# Side-chain swaps in a nanobody against an MpsC domain protein

The nanobody covered a surface of helices, loops and a short stretch of strand, where hydrophobic side chains lay among polar and charged ones. This surface belonged to the Na+-translocating membrane potential-generating system MpsC domain-containing protein of an unclassified Candidatus Arthromitus.

Target sequence, possibly a single domain of the protein: MKHARQRNTRIAEELILLAYRYGAKDINLNIKNRESTTIIIIEASEINIEKSKLELINKLLNVPRCSEMEEYYWNLTGESDVDCELSLIGVMTDYVKVNLKNNILKIELYRNK

Starting nanobody (VHH, 118 residues): QVQLVESGGGLVQAGGSLRLSCAASGSNPPSSLKGWYRQAPGKERELVAAIASLRSIIYYADSVKGRFTISRDNAKNTVYLQMNSLKPEDTAVYYCAAKNKSKGDKYWGQGTQVTVSS

Predicted starting complex, target first:
């Protein structure tokens, strides 16, 4: 997998920026490297987000993985808006879980090696 | 479950054009990725073009860039592939596909033959 650590780092950065956009006070980021998959988990406290916006985030992250799109867009530099970045995370990941409970946002991403 | 029906294939002379259509019916997830694959005799199936359901995030294979255009009509739940400046190398069975974010879930149409004569 070309640039796997760099791609994991870029995904993590976008999740942190997302959390800050919605008012995160504390951010907890966990990257778990396993034999067949990488798991990226963000938890952000005191998130202030409308239900419709949370639903959109979930939909954008649920764009299915596509290795051809991942390779094409990885080679582009510096040009994405926020909604485009979430869909790009979608094409780079196999599974996603999005949960908001007690104003704590949790996003789990799974990238199979 | 998604059902996909392709149309628009046929025999065309080199330099010509065809427009493929893929109508989707049944349960259509909001975050699907739809695309066109092709398979020439003796070759593996390859992704030609793809479009995400929620944004205009579009992919084209290098071999078709500038000649093929993928588009989507949300009202008709239909994806199109406009194929211009066709070459004999474009001869293949073209398959419409839809992916959802889950393990191994791809849905395929039955395919439509495109034959480009010299």
């Amino acid at each position: 997998m070309k640039h796997a650590r760099q791609r994991n780092t870029r995904i993590a950065e976008e999740l942190i920026l997302l959390a800050y956009r919605y008012g995160a006070k504390d951010i907890n980021l966990n990257i778990k490297n396993r034999e067949s998959t990488t798991i990226i988990i963000i938890e952000a406290s005191e998130i202030n987000i409308e239900k419709s916006k949370l639903e959109l985030i979930n939909k954008l992250l649920n764009v299915p993985r596509c290795s051809e799109m991942e390779e094409y867009y990885w080679n582009l530099t510096g040009e994405s808006d926020v909604d485009c970045e979430l869909s790009l995370i979608g094409v780079m990941t196999d599974y996603v879980k999005v949960n908001l409970k007690n104003n704590i946002l949790k996003i789990e991403l799974y990238r199979n090696k | 479950q998604v059902q996909l029906v392709e149309s628009g294939g046929g025999l065309v002379q080199a330099g010509g054009s065809l427009r493929l259509s893929c109508a989707a019916s049944g349960s259509n997830p909001p975050s699907s990725l739809k695309g066109w694959y092709r398979q020439a005799p003796g070759k593996e199936r390859e992704l030609v073009a793809a479009i995400a359901s929620l944004r205009s995030i579009i992919y084209y294979a290098d071999s078709v860039k500038g000649r093929f255009t993928i588009s989507r009509d949300n009202a008709k739940n239909t994806v199109y592939l406009q194929m211009n400046s066709l070459k004999p190398e474009d001869t293949a069975v073209y398959y419409c596909a839809a992916k959802n974010k889950s393990k191994g879930d791809k849905y395929w149409g039955q395919g439509t033959q495109v034959t480009v004569s010299s």

All structures and effects on binding described here were computed, and none was measured in the laboratory. Residues were numbered sequentially along each chain, without an antibody numbering scheme. At each step, a script made one or more swaps in the template, meaning the best design up to that point.

## 1. S32R

Swapping S32 in CDR1 for arginine was predicted to destabilize the complex severely. The serine had only grazed target P64, and with arginine in its place the nanobody could not be positioned reliably. A long, charged side chain may have lacked room beside this target loop, although there were no dependable new contacts to show it. The starting design remained the template.

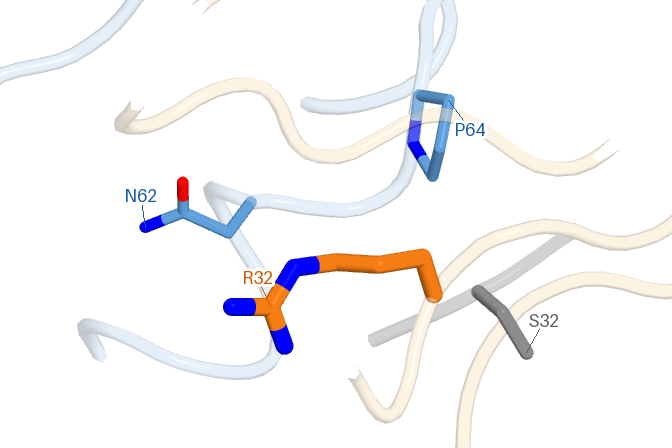
The S32R swap beside target N62 and P64, with the old side chain in gray, the new one in orange and target residues in blue. Here and below, any dashes link polar atoms that lie close in one sampled model; the description keeps to bonds found in a majority of the models.

## 2. Y59K

With Y59K in CDR2, the modelled interaction became much weaker. The tyrosine had rested against target E68 and M69, whereas the lysine variant had no well-defined binding position. A lysine near a glutamate might seem attractive, but the result suggested that a possible charge pair could not replace the broad packing surface of the ring. The swap was discarded.

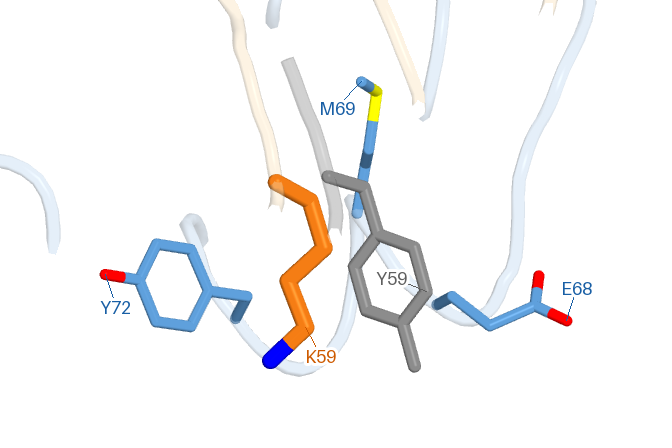
The Y59K swap with target E68, M69 and Y72.

## 3. A52I

The CDR2 swap A52I was predicted to improve binding. Alanine had scarcely reached target V63 and M69, while isoleucine packed against both and against target S87. Binder I57 gave up its own contact with that serine. The larger hydrophobic side chain probably filled space that the methyl group had left open beside the nonpolar valine and methionine. This variant became the template.

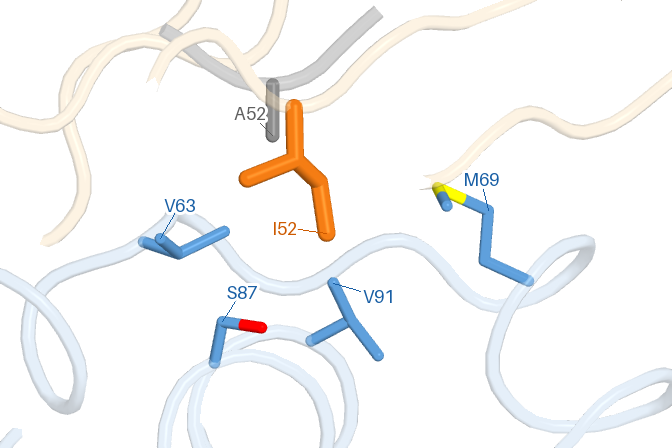
The A52I swap among target V63, M69, S87 and V91.

## 4. L33I, K99M and K101V

Together, L33I in CDR1 and K99M and K101V in CDR3 were predicted to impair binding greatly. In the template, binder L33 lay against target V63, P64 and C66, and binder K99 touched target P64 while hydrogen bonding to the backbone of target R65. Binder K101 formed hydrogen bonds to the target backbone at L61, V63, G90 and T93 and to the T93 side chain. It also packed along target N62, P64 and T93 through V96.

The variant gave no trustworthy arrangement of the complex. Neither methionine nor valine can donate a side-chain hydrogen bond, which offered a plausible explanation, but this step could not assign the loss to any one swap. None was kept.

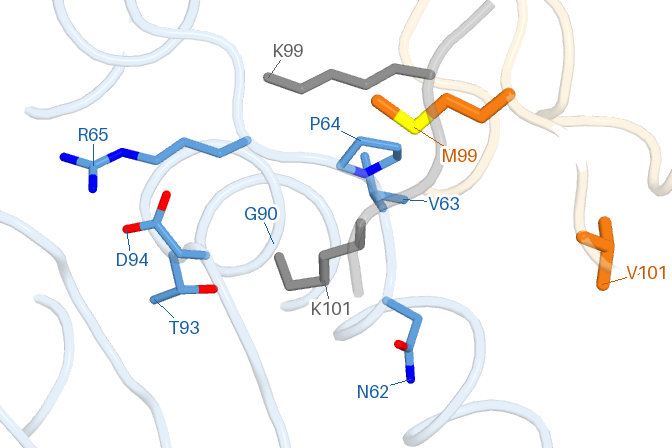
K101V and K99M laid onto the earlier design's pose, with target N62, V63, P64, R65, G90, T93 and D94.

## 5. K101Q

On its own, K101Q made the modelled interaction far weaker. The lysine had been hydrogen bonded to target L61, V63, G90 and T93, and the glutamine variant could not be placed with confidence. Glutamine can donate hydrogen bonds too, but it is shorter and neutral. The site therefore seemed to need the reach and positive charge of lysine, whose ammonium group suits a cluster of backbone carbonyl oxygens. The template retained K101.

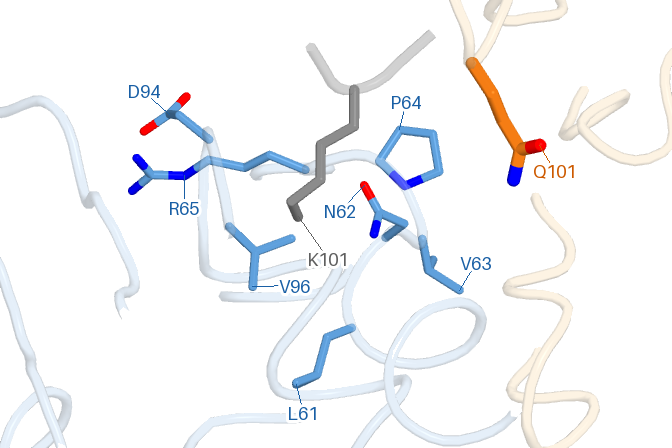
K101Q laid onto the earlier design's pose, with target L61 through R65, D94 and V96.

## 6. I52M

Replacing binder I52 with methionine was predicted to destabilize the complex. Both side chains packed against target V63, M69 and S87, so the contacts did not explain the difference. Branched isoleucine may have filled the space more snugly, or flexible methionine may have paid more to be held still. Isoleucine stayed.

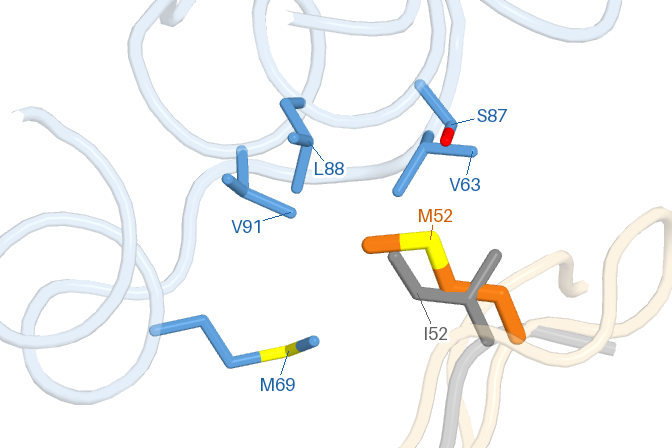
The I52M swap with target V63, M69, S87, L88 and V91.

## 7. Y59H

A large predicted impairment of binding followed the Y59H swap. In the current template the tyrosine lay against target E68, M69 and Y72, but with histidine no reliable binding mode emerged. An aromatic ring alone was apparently insufficient, perhaps because the smaller, more polar imidazole could not cover this helical patch. The template was unchanged.

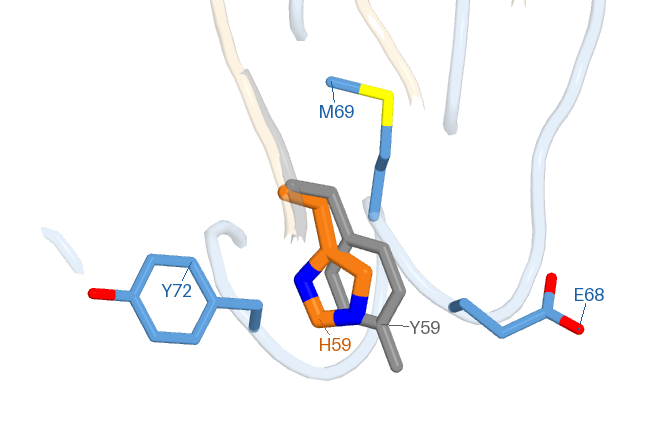
Y59H laid onto the earlier design's pose, with target E68, M69 and Y72.

## 8. S32A, L54I and I58T

The combination of S32A in CDR1 with L54I and I58T in CDR2 was predicted to stabilize the complex. Each new binder residue kept the contacts of the old one: A32 brushed target P64, I54 rested on target K59 and L60, and T58 hydrogen bonded through its backbone to target Y73. A main-chain bond of this kind can survive a considerable change of side chain.

Nearby, binder R55 and I57 both gained contact with target E85. A small adjustment of CDR2 may thus have contributed, but no single swap could be credited. All three were carried into the new template.

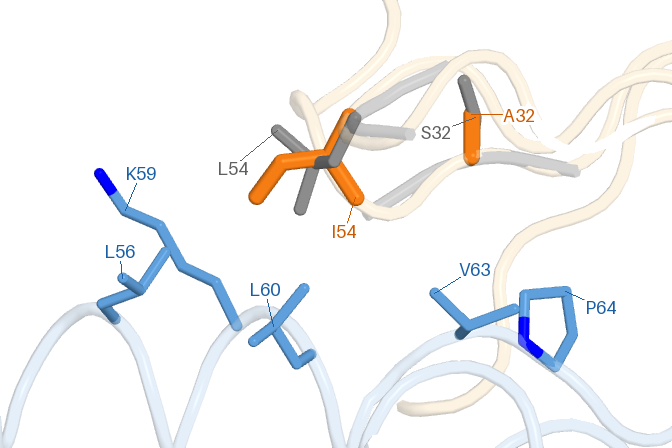
The L54I and S32A swaps with target L56, K59, L60, V63 and P64.

## 9. S31L

The CDR1 swap S31L left the modelled interaction essentially unchanged. Serine had made only glancing contact with target K59, N62, V63 and P64, and leucine found no consistent partner, although binder A32 gained packing against target V63. The added hydrophobic surface presumably brought no benefit because it was not buried against the target. The template kept S31.

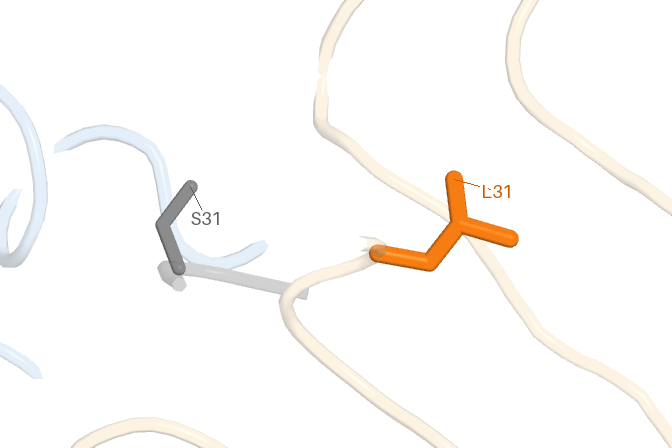
The S31L swap, with the old binder laid onto the new pose and no target residue close enough to be drawn.

## 10. Y59V

Valine in place of binder Y59 was predicted to destabilize the complex strongly. It still touched target M69 and Y72 but no longer reached target E68. Elsewhere, binder R55 and I57 lost their packing against target E85, and binder K101 its packing against target V63. Taken with the lysine and histidine results, this suggested that the large tyrosine ring both covered its own patch and helped to seat the rest of the nanobody. The swap was dropped.

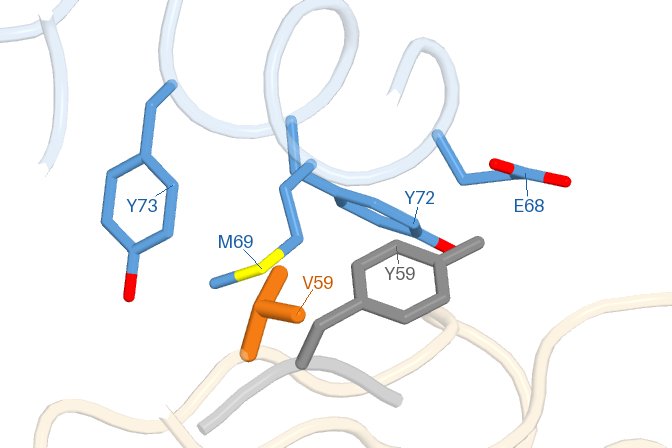
The Y59V swap with target E68, M69, Y72 and Y73.

## 11. I54Y, R55W and K101F

When I54Y, R55W and K101F were introduced together, the modelled interaction weakened sharply. Binder Y54 kept contact with target K59 and added a hydrogen bond to it, but lost target L60. Binder W55 lay against target L60 and D83, without the salt bridge that arginine had made to target E85. Binder F101 touched only target K59, and the lysine's hydrogen-bond network was gone.

The nanobody also shifted on the target, and binder I57 lost contact with target E85. Step 5 made the removal of K101 a likely contributor, though the effects of these swaps were not separated. The template stood.

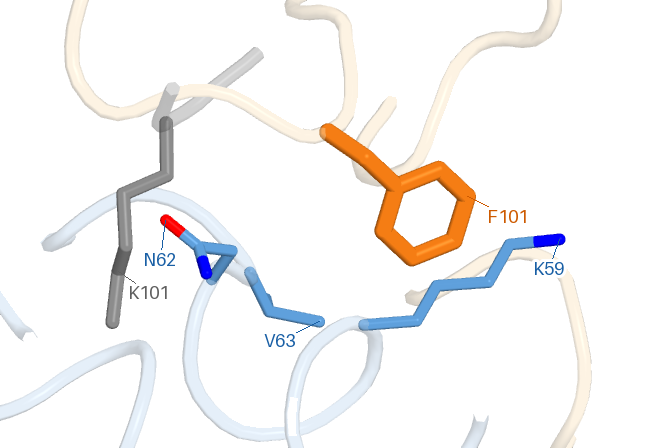
K101F with target K59, N62 and V63, the old binder being laid onto the new pose.

## 12. R55K

Predicted binding stayed about the same after R55K in CDR2. Like arginine, lysine packed against target L60 and E85 and formed a salt bridge with the glutamate. The two long, positively charged side chains appeared interchangeable here, and the template continued with R55.

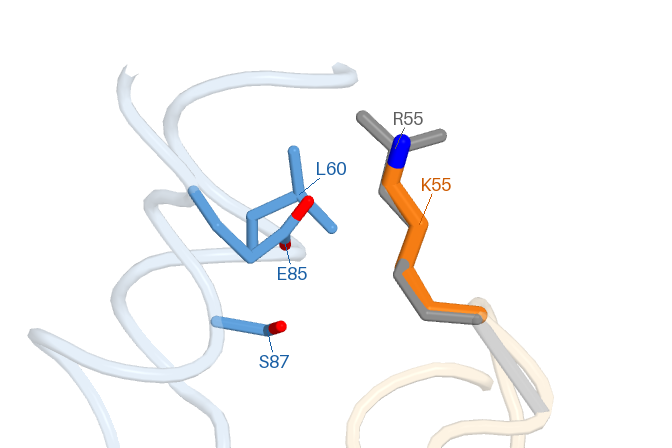
The R55K swap with target L60, E85 and S87.

## 13. S102H

In CDR3, S102H had no appreciable effect on the predicted stability of the complex. Serine had just reached target N62, and histidine made no persistent contact. Binder P30 gained packing against target K59, while binder K101 lost its packing against target V63. Position 102 seemed peripheral despite adjoining the lysine, and the swap was not adopted.

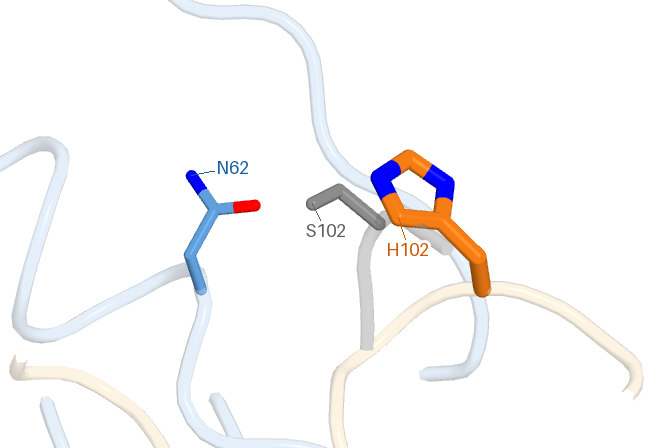
The S102H swap with target N62.

## 14. R55F

The R55F swap was predicted to impair binding. Phenylalanine preserved the contact with target L60 but lost both the packing and the salt bridge with target E85. Binder I57 also parted from that glutamate, and binder K101 no longer packed against target V63. A bulky nonpolar ring probably suited this partly polar site poorly, since it removed a polar interaction and supplied no other. The template was left as it was.

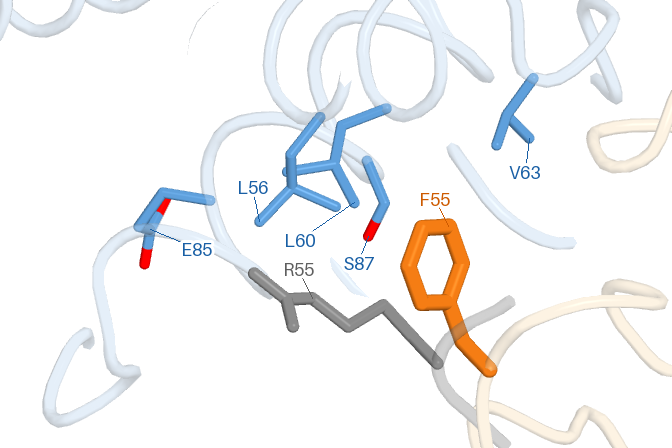
The R55F swap with target L56, L60, V63, E85 and S87.

## 15. K101V

Made alone, K101V was predicted to destabilize the complex severely. Lysine had reached the target backbone at L61, V63, G90 and T93, whereas the valine variant had no dependable placement. A short hydrocarbon side chain cannot reproduce those hydrogen bonds, which was the likely cause. This swap would have been enough to account for the outcome of step 4, leaving the effects of L33I and K99M unknown. Lysine was retained.

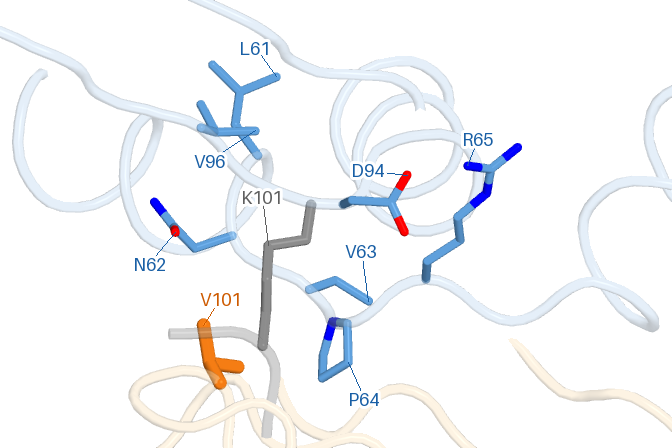
The K101V swap with target L61 through R65, D94 and V96.

## 16. R55S

With R55S, the modelled interaction grew stronger. Serine gave up arginine's packing against target L60 and E85, along with the salt bridge, and instead hydrogen bonded to target S87. Binder I57 exchanged its contact with target E85 for one with target C84, and binder P30 came to rest against target K59.

The salt bridge was evidently dispensable. Across arginine, lysine, phenylalanine and serine, the pattern suggested that the position benefited from a polar partner, and that a short side chain could engage one with less crowding or less loss of flexibility. This variant became the template.

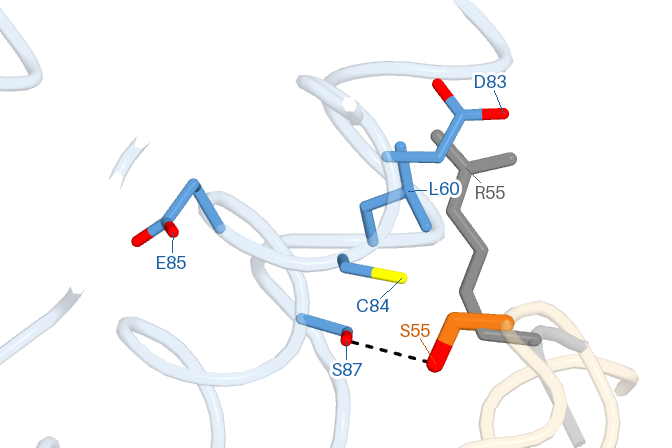
The R55S swap with target L60, D83, C84, E85 and S87.

## The resulting design

The best design overall came from step 16 and carried S32A, A52I, L54I, R55S and I58T. It was predicted to bind far better than the starting nanobody, and its interface was modelled with confidence.

Final sequence: QVQLVESGGGLVQAGGSLRLSCAASGSNPPSALKGWYRQAPGKERELVAAIISISSITYYADSVKGRFTISRDNAKNTVYLQMNSLKPEDTAVYYCAAKNKSKGDKYWGQGTQVTVSS

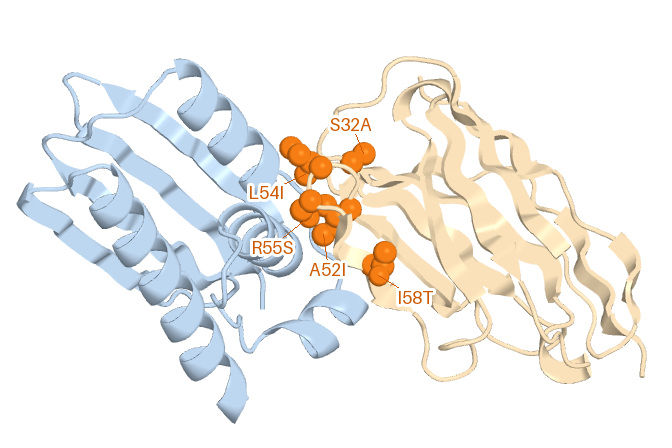
The whole final complex, with the target in pale blue, the binder in pale orange and the side chains that differ from the start as orange spheres.

## What the predictions favored

The predictions depended heavily on two binder residues present from the start. Position 101 favored lysine, hydrogen bonded to target L61, V63, G90 and T93, and position 59 favored the large ring of tyrosine against target E68, M69 and Y72. Binder L33 and K99 near target P64, framework L47 against target E68, and binder I57 against target Y73, C84 and L88 also formed part of the interface, but their preferences were not tested individually.

The gains traceable to single swaps lay in CDR2. Position 52 favored branched, hydrophobic isoleucine over alanine or methionine against target V63, M69 and S87. Position 55 favored a small polar serine bonded to target S87 over a long, positively charged side chain. Binder A32, I54 and T58 were supported only as a group, and larger residues tried at positions 31 and 102 brought no predicted gain.

The predictions argued against arginine at binder position 32, phenylalanine at 55, lysine or smaller side chains at 59, and shorter, uncharged replacements at 101. Overall, they favored keeping K101 and Y59 intact, with close hydrophobic packing at position 52 and a compact hydrogen-bonding side chain at position 55.